Side-chain substitutions in a minibinder against a polyketide cyclase

The site on this polyketide cyclase from Hoyosellaceae poses a mixed chemical problem. Its loops present tryptophan, proline and valine, while a helical stretch sets leucine and valine among charged arginine, lysine and glutamate. A binder has to cover nonpolar surface while leaving the nearby charges and backbone groups either a partner or access to water.

The target sequence is: MASRYRTRATPDTVWHILCDPWLYAGWVVGSSRIRGTDEGWPNEGSRFYHSVGFWPLLNDNYTEVVSCDPGRMIELAAHSWPAGKARVRVSLTKDPEGCAMVLEEWVESWPWRQVPKRVQEKLAGPRNKECLRRLALIAEGRRE

The starting minibinder, 65 residues long, is: NDPPNAFDANKVLSDDDLEEIVREMRDAGLSEFASLMKVAMLAQMGYKRSELERLTRTIRRLFNQ

The predicted pose of the binder on its target:
């Protein structure tokens, strides 16, 4: 499934934010802190380590780069036990007023595979659009 | 208390939407227990505790009809 959001920031500005793993807690809904990062972010195989959820369901996890096309796309494997694994792709396309952002998500773990797609979309869609809205706000603030 | 960066889905998910979600899960063959486990997983997605409680109440109600 995909969520879309448009920003007045350029694709390069958004890309620089995606290249800073310490900023992910600012736009990824539910991520409360970044605990550490690999030096090579966003190179393929690099990770950042984070906490997600709320007490007592707060869980320490990591997110890993699966694929990276600089300035255009980053694909991540998010490890969120007990919610499972998800694959997330953020794609950036220049448009006349800035940047079109697309967030695609696939749930890879068994517990979520039993959930109908309509339910997954109703639960994940609003959250993923909010992630993009926050990313846009960070990117627009950097233009100053 | 809610986690930092929690988002309030109340503006997007009506009570009717929650009922539809629960019916879809039940019709797909999830048990009440499995459905409640999915609610616990929603904490990982940044939902506010109040929204998780709304969904929990809906699950318990519809599975006990």

All structures and binding outcomes described here are computed rather than measured.

In the starting model, the binder's N-terminal loop lies against target residues including V29, P126 and R134. Its first helix runs past target R118, V119 and K122, its second meets target P111, W112 and R127, and its third touches target F54. Each variant is built on the best design so far, called the template, and compared with it. Substitutions are always in the binder, and the target's residues are labelled as such.

1. The E24Y, K38I, M45D variant is compared with the template, and its predicted binding is far worse. In the template, E24 forms a salt bridge with target R118, K38 hydrogen-bonds to the backbone of target P111, and M45 rests against target A124 and R127. The variant cannot be placed reliably, so its contacts are unknown. Losing the charge pair and pushing aspartate into a methionine's place are both plausible costs. The template stays.

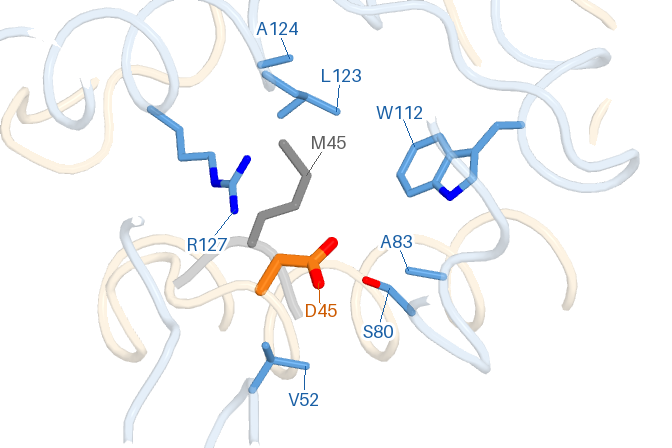
M45D, laid onto the template's pose near target W112, L123, A124 and R127, with the old side chain gray, the new one orange and target residues blue. These views use one predicted model apiece and draw its polar contacts as dashes; the description keeps to bonds found in a majority of the models.

2. By the model's reckoning, the F7E, L30P, R49K variant is a much weaker binder than the template. F7 normally nestles among target V29, P126, R127 and E130, whereas L30 only grazes target Q114 and R49 lies against target F54. No dependable structure emerges. Glutamate would remove the ring's broad contact and bring a negative charge near target E130, though proline might also distort the binder's loop. None of the substitutions is kept.

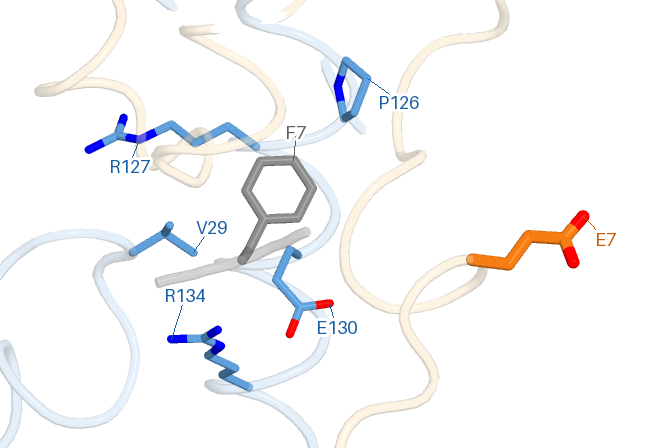
F7E, overlaid on the template's pose among target V29, P126, R127, E130 and R134.

3. Predicted binding strength for the A28Q, Y47V, R49V variant is lower than for the template. The small A28 sits against target P116, Y47 touches target L123 and hydrogen-bonds to its backbone, and R49 meets target F54. The new arrangement is uncertain, but valine has neither tyrosine's reach nor its hydroxyl, and glutamine may crowd a space that suits alanine. The template is unchanged.

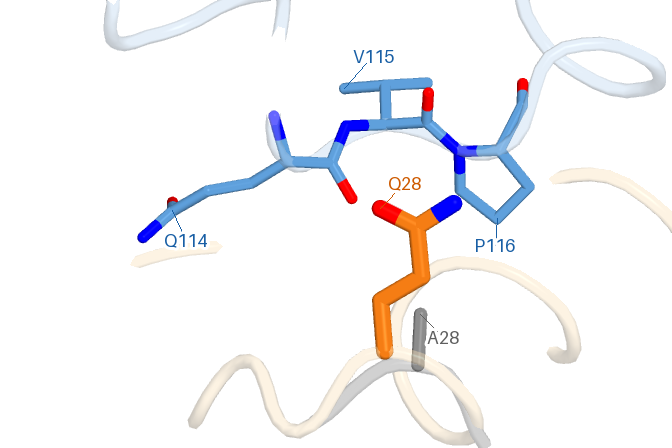
A28Q, placed on the template's pose beside target Q114, V115 and P116.

4. Put simply, N5F, L30E and R49Y are expected to make this binder stick less tightly. The side chain of N5 hydrogen-bonds to the backbone of target A25 and S31, which a phenylalanine ring cannot do. That is a reasonable explanation, but without a trustworthy pose it cannot be separated from the changes beside target Q114 and F54. The variant is set aside.

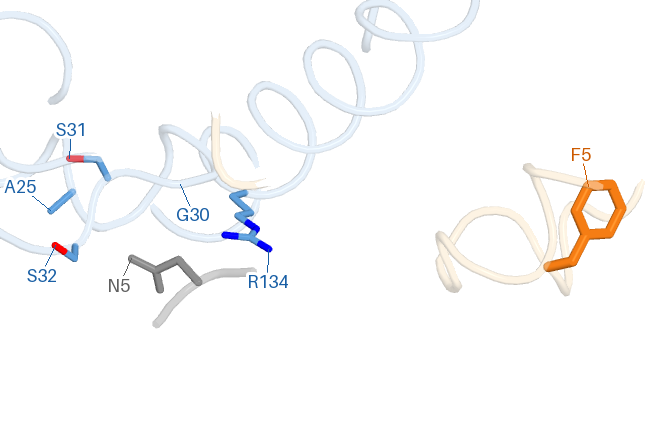
N5F, superimposed on the template's pose near target A25, G30, S31, S32 and R134.

5. Introduced into this binder, A6M and E20R are a large setback for predicted binding. A6 only brushes target R134, while E20 forms a salt bridge with target K122. Although the variant's position is unresolved, arginine would replace that attraction with two neighbouring positive charges. The added bulk of methionine may also contribute. Neither substitution goes forward.

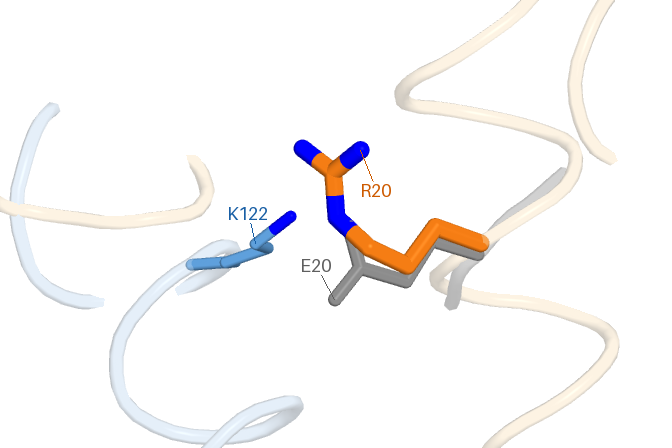
E20R, laid onto the template's pose next to target K122.

6. N5L with R49M, compared with the template, is predicted to reduce affinity. Leucine is close to asparagine in size but lacks the amide that bonds to the backbone of target A25 and S31. Methionine removes the positive charge beside target F54. No reliable pose is available, and since variant 4 also alters both positions, either could account for the loss. The template stands.

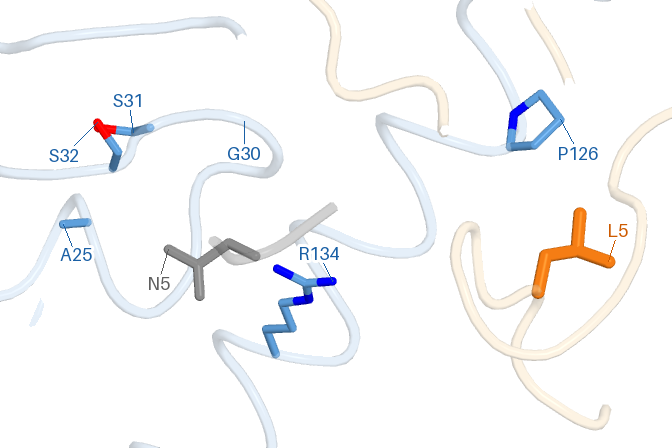
N5L, overlaid on the template's pose with target A25, G30, S31 and R134 nearby.

7. Set against the template, the L30R, Q44K, G46Q variant is computed to bind far worse. Q44 hydrogen-bonds to the backbone of target L57 and lies against target P82 and A83. G46 skims target V29 and G30, and L30 is at the edge of target Q114. The model does not settle on a placement. Added positive charge may suit this arginine-bearing site poorly, and glycine's position may lack room for a side chain. The variant is dropped.

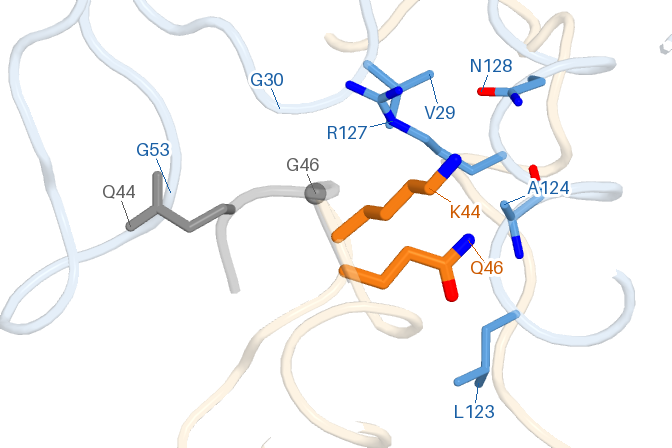
Q44K and G46Q, placed on the template's pose near target V29, G30, G53, R127 and N128.

8. The model rates the N5D, L13D variant a weaker binder than the template. Aspartate keeps the shape of N5 but cannot donate side-chain hydrogen bonds to the target's backbone carbonyls. L13 has only a glancing contact with target K122, though a charge there could disturb the binder's own packing. Both ideas are tentative because the bound geometry is uncertain. The template is retained.

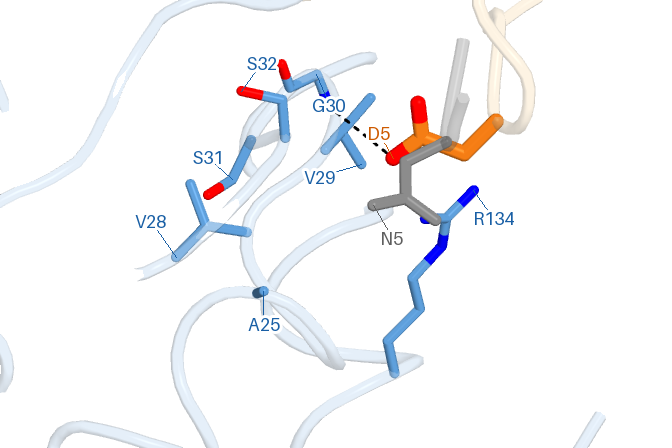
N5D, shown with target A25, V29, G30, S31 and R134.

9. Modelled binding strength for the M25W, M41V, Q44T variant is lower than for the template. M25 touches target V119, M41 reaches target A83, P111 and W112, and Q44 bonds to the target's backbone. The new contacts cannot be assigned. Valine and threonine are shorter and branch close to the backbone, which may cost both reach and helix stability, while tryptophan could be too bulky. These substitutions are left behind.

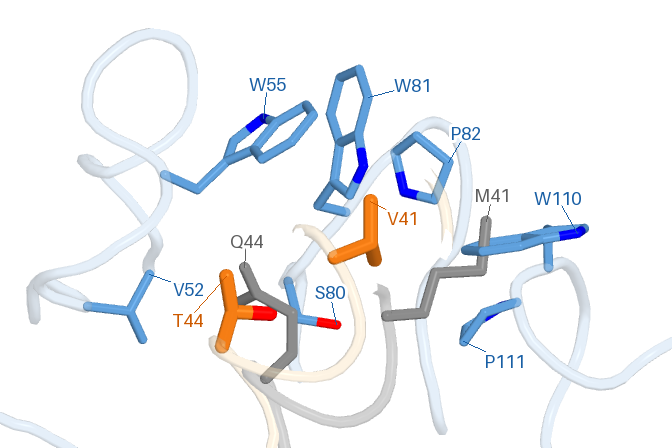
Q44T and M41V, shown with target S80, W81, P82, W110 and P111.

10. In plain terms, K38V and M45A are predicted to make this binder stick much more tightly. V38 gives up lysine's hydrogen bond to target P111 and its contact with target V115, and fits against target P111 and W112. A45 leaves target A124 but keeps its contact and backbone hydrogen bond with target R127. The binder shifts, bringing L30 onto target V115 and both F33 and A34 onto target W110. In exchange, D17 loses its salt bridge with target K122, A43 leaves target F54, and Q44 leaves target A83. The smaller side chains may let the second helix settle against the tryptophan-bearing loop, though neither can be credited alone. This variant becomes the template.

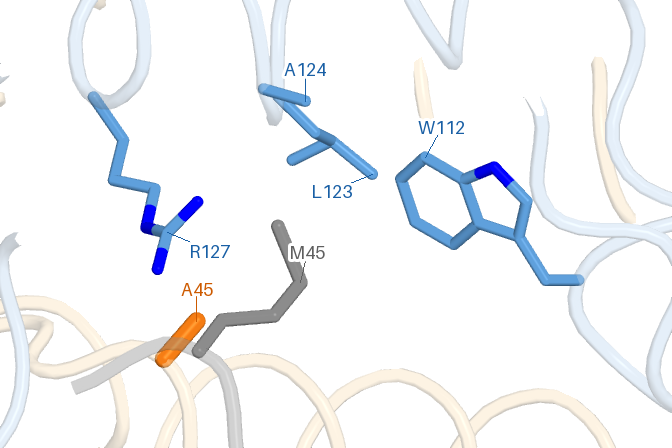
M45A, shown with target W112, L123, A124 and R127.

11. In this binder, A6S and L13F are a roughly neutral change for predicted binding. S6 makes faint contact with target R134, where alanine has no steady partner. F13 leans on target L123, whereas leucine only grazes target K122. An added contact evidently need not bring a net gain, and the template stays as it is.

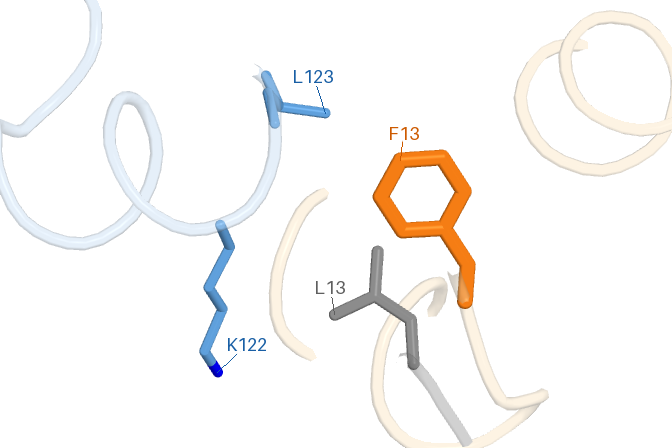
L13F, shown beside target K122 and L123.

12. A6S, N10S and E51F together are predicted to enhance affinity over the template. None of the original residues has a steady target contact. Afterwards, the backbone of S6 hydrogen-bonds to target R134, F51 lightly touches target L123, and S10 still has no partner. N5 also gains a backbone-to-backbone hydrogen bond with target G30. A better-seated N-terminal loop may explain the gain, but A6S also appears in the neutral variant 11, so it cannot take sole credit. All three substitutions enter the template.

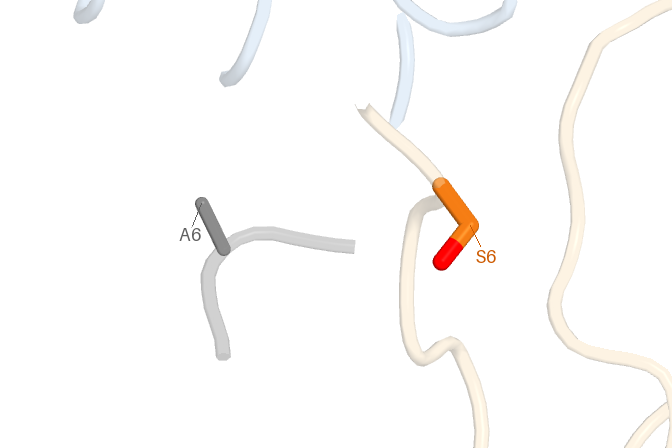
A6S, with the earlier binder laid onto the new pose and no target residue close enough to be drawn.

13. The L13G, M37S, L42F variant is weighed against the new template, and its computed binding is worse. G13 loses leucine's light contact with target K122 and L123. S37 still meets target W110 and P111, and F42 adds target W112 to its contact with target L123. Elsewhere, I21 parts from target V119 and M25 from target V115. A larger ring or a more flexible loop may ease the first helix away, and serine offers less nonpolar surface than methionine. The variant is not kept.

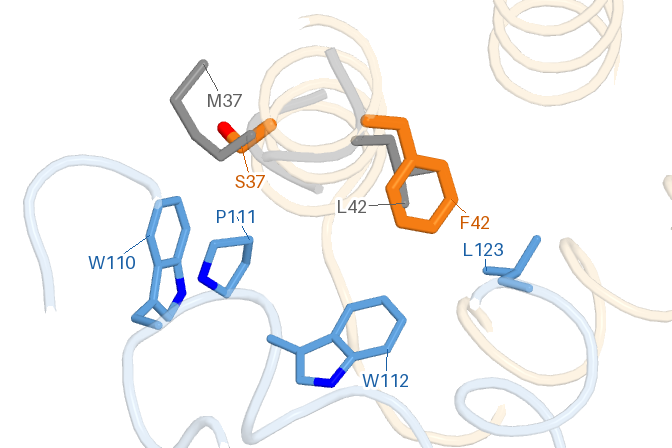
M37S and L42F, shown with target W110, P111, W112 and L123.

14. According to the model, the N5M, F7H variant is a weaker binder than the template. M5 lies against target G26, W27 and R134 and keeps the backbone bond to target G30, but loses the hydrogen bonds to target A25 and R134. H7 retains phenylalanine's neighbours except target E130. S6 also loses its bond to target R134, and I21 its contact with target L123. The new nonpolar contacts seem not to repay the loop's lost hydrogen bonds, so the template holds.

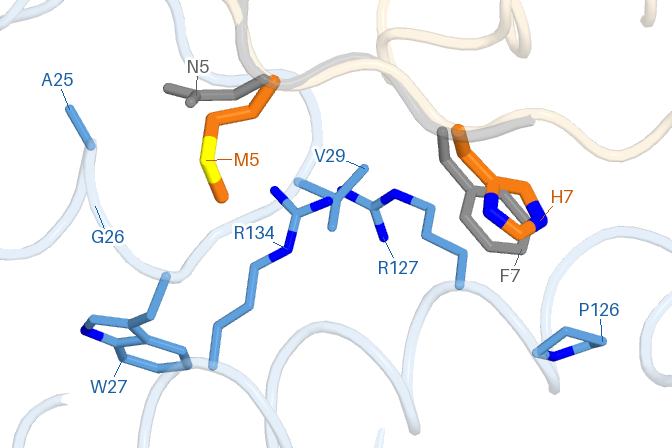
N5M and F7H, shown with target A25, W27, V29, P126, R127 and R134.

15. Computed binding strength for the P4E, L13Y, A34E variant falls below the template's. E4 loses proline's contact with target S32. Y13 forms new hydrogen bonds to the backbone of target K122 and L123, and E34 bonds to target W110, which alanine merely touches. E34 also meets target P111, while V38 and M41 lose it, and N5 now bonds to target R134 through its side chain instead of its backbone. Lost packing and a looser loop may outweigh the polar gains. Nothing is carried forward.

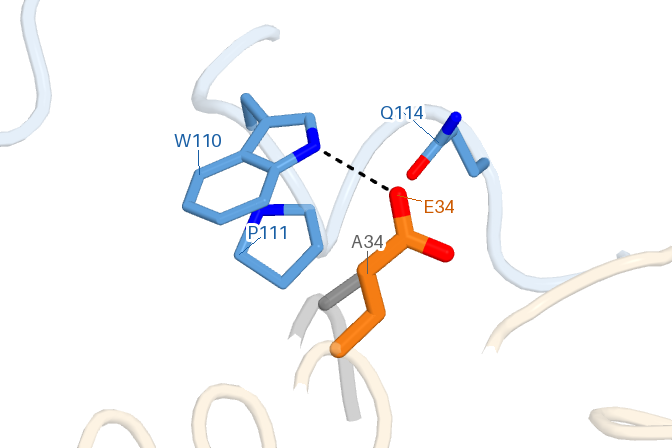
A34E, shown with target W110, P111 and Q114.

16. Simply put, L13I and I21V should leave this binder sticking about as tightly as before, by the model's estimate. I13 makes firmer contact with target L123, and the shorter V21 still reaches target V119, K122 and L123. The salt bridge to target K122 passes from E20 to D17. These conservative swaps appear to preserve the local chemistry, and the template is unchanged.

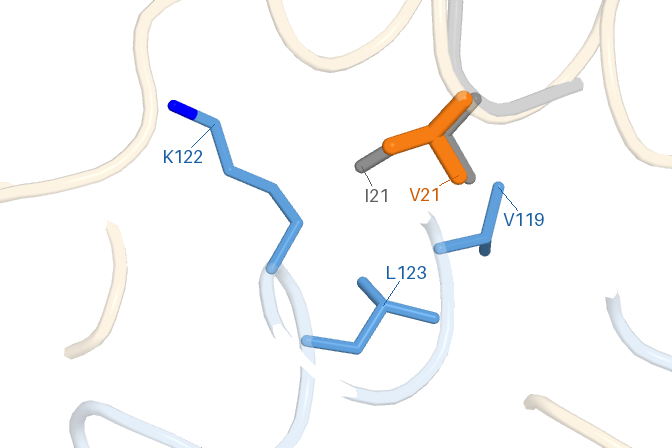
I21V, shown with target V119, K122 and L123.

17. Added to this binder, L13F, A34E and R60K are about neutral for modelled binding. F13 rests against target K122, and position 60 has no steady target contact with either side chain. E34 again hydrogen-bonds to target W110 as V38 and M41 lose target P111, and M25 also leaves target V119. Gains and losses may cancel. This hints that P4E or L13Y matters more than A34E in variant 15, without isolating either. The template remains.

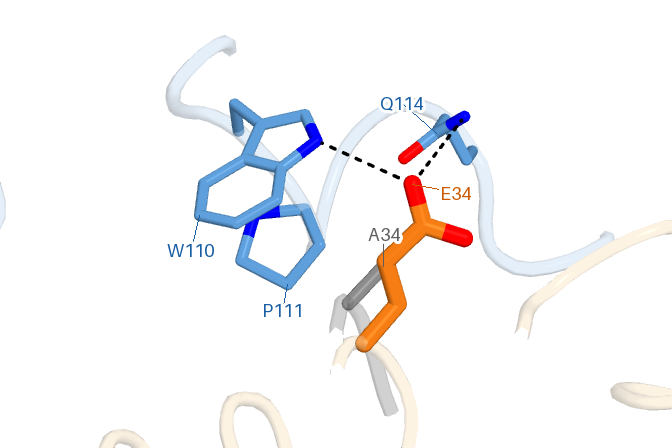
A34E in this variant, beside target W110, P111 and Q114.

18. A9P, L13F and A40R, compared with the template, are predicted to roughly preserve affinity. Positions 9 and 40 have no lasting contact with the target before or after, which may be why they accept such different side chains. F13 settles against target K122, while I21 loses target V119. The substitutions are not adopted.

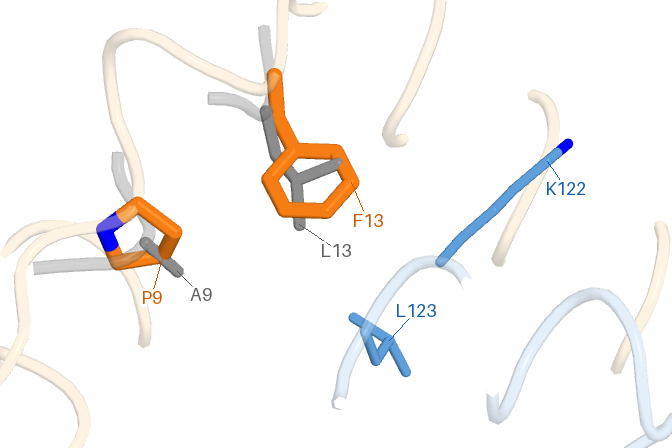
L13F and A9P, shown with target K122 and L123.

19. The L30Q, V38F variant is assessed against the template, and its predicted binding is worse. L30 lies against target Q114 and V115, but Q30 only skims that loop. F38 leaves target P111 and spreads across target W112, V115, V119 and L123. Although D17 pairs with target K122 and F51 moves onto target L123, F33 and A34 lose target W110 and M25 loses target V115. The large ring may prop the second helix away from the loop, with polar glutamine adding to the cost. The template is kept.

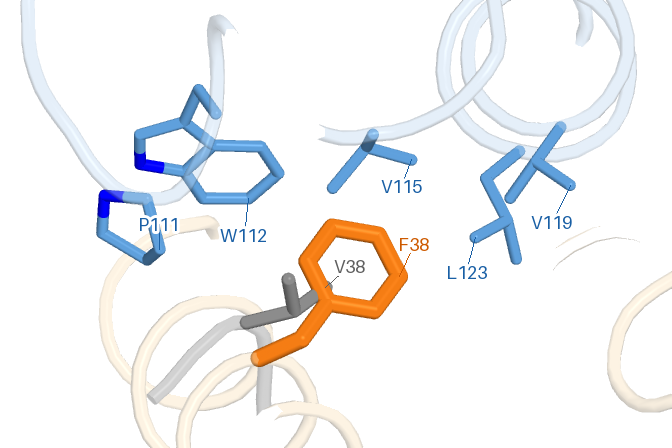
V38F, shown with target P111, W112, V115, V119 and L123.

The best design overall is variant 12, which carries A6S, N10S, K38V, M45A and E51F and is predicted to bind far better than the start. Its sequence is: NDPPNSFDASKVLSDDDLEEIVREMRDAGLSEFASLMVVAMLAQAGYKRSFLERLTRTIRRLFNQ

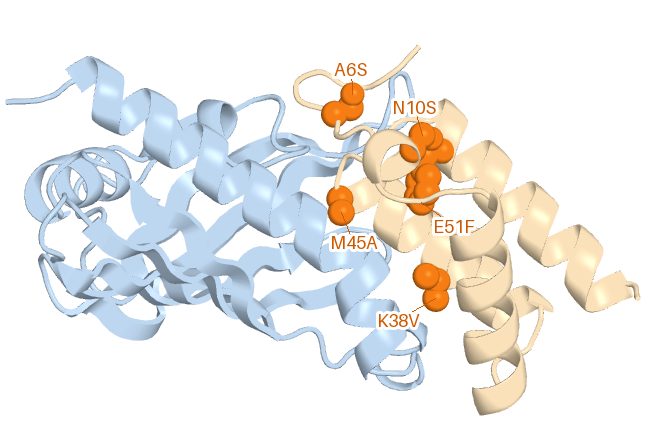
The whole final complex, with the target pale blue, the binder pale orange and the side chains that differ from the start as orange spheres.

The predictions favor a compact, nonpolar face on the binder's second helix. In the confidently modelled final interface, F33, A34, M37, V38 and M41 cover the target's W110, P111 and W112 loop, L42 meets target L123, and A45 sits against target R127. Valine at 38 paired with alanine at 45 gives the largest predicted gain. Nearby, Q44 and Y47 supply hydrogen bonds to the backbone of target W81 and L123.

Along the first helix and the loop after it, the favored pattern is nonpolar I21, M25, A28 and L30, with acidic E20 and E24 facing target K122 and R118. In the N-terminal loop, the predictions favor asparagine at 5 for hydrogen bonding, phenylalanine at 7 for packing, and a backbone placed to bond with target G30 and R134. Positions 9, 40 and 60 appear tolerant, and position 13 accepts leucine, isoleucine or phenylalanine.

The predictions argue against removing or reversing the first helix's salt-bridging charges, replacing N5 or F7, putting a large ring at 38 or a charge at 45, and trading nonpolar packing for extra hydrogen bonds. Because every variant combines substitutions, these preferences are inferences about the pattern as a whole and are less certain for any single position.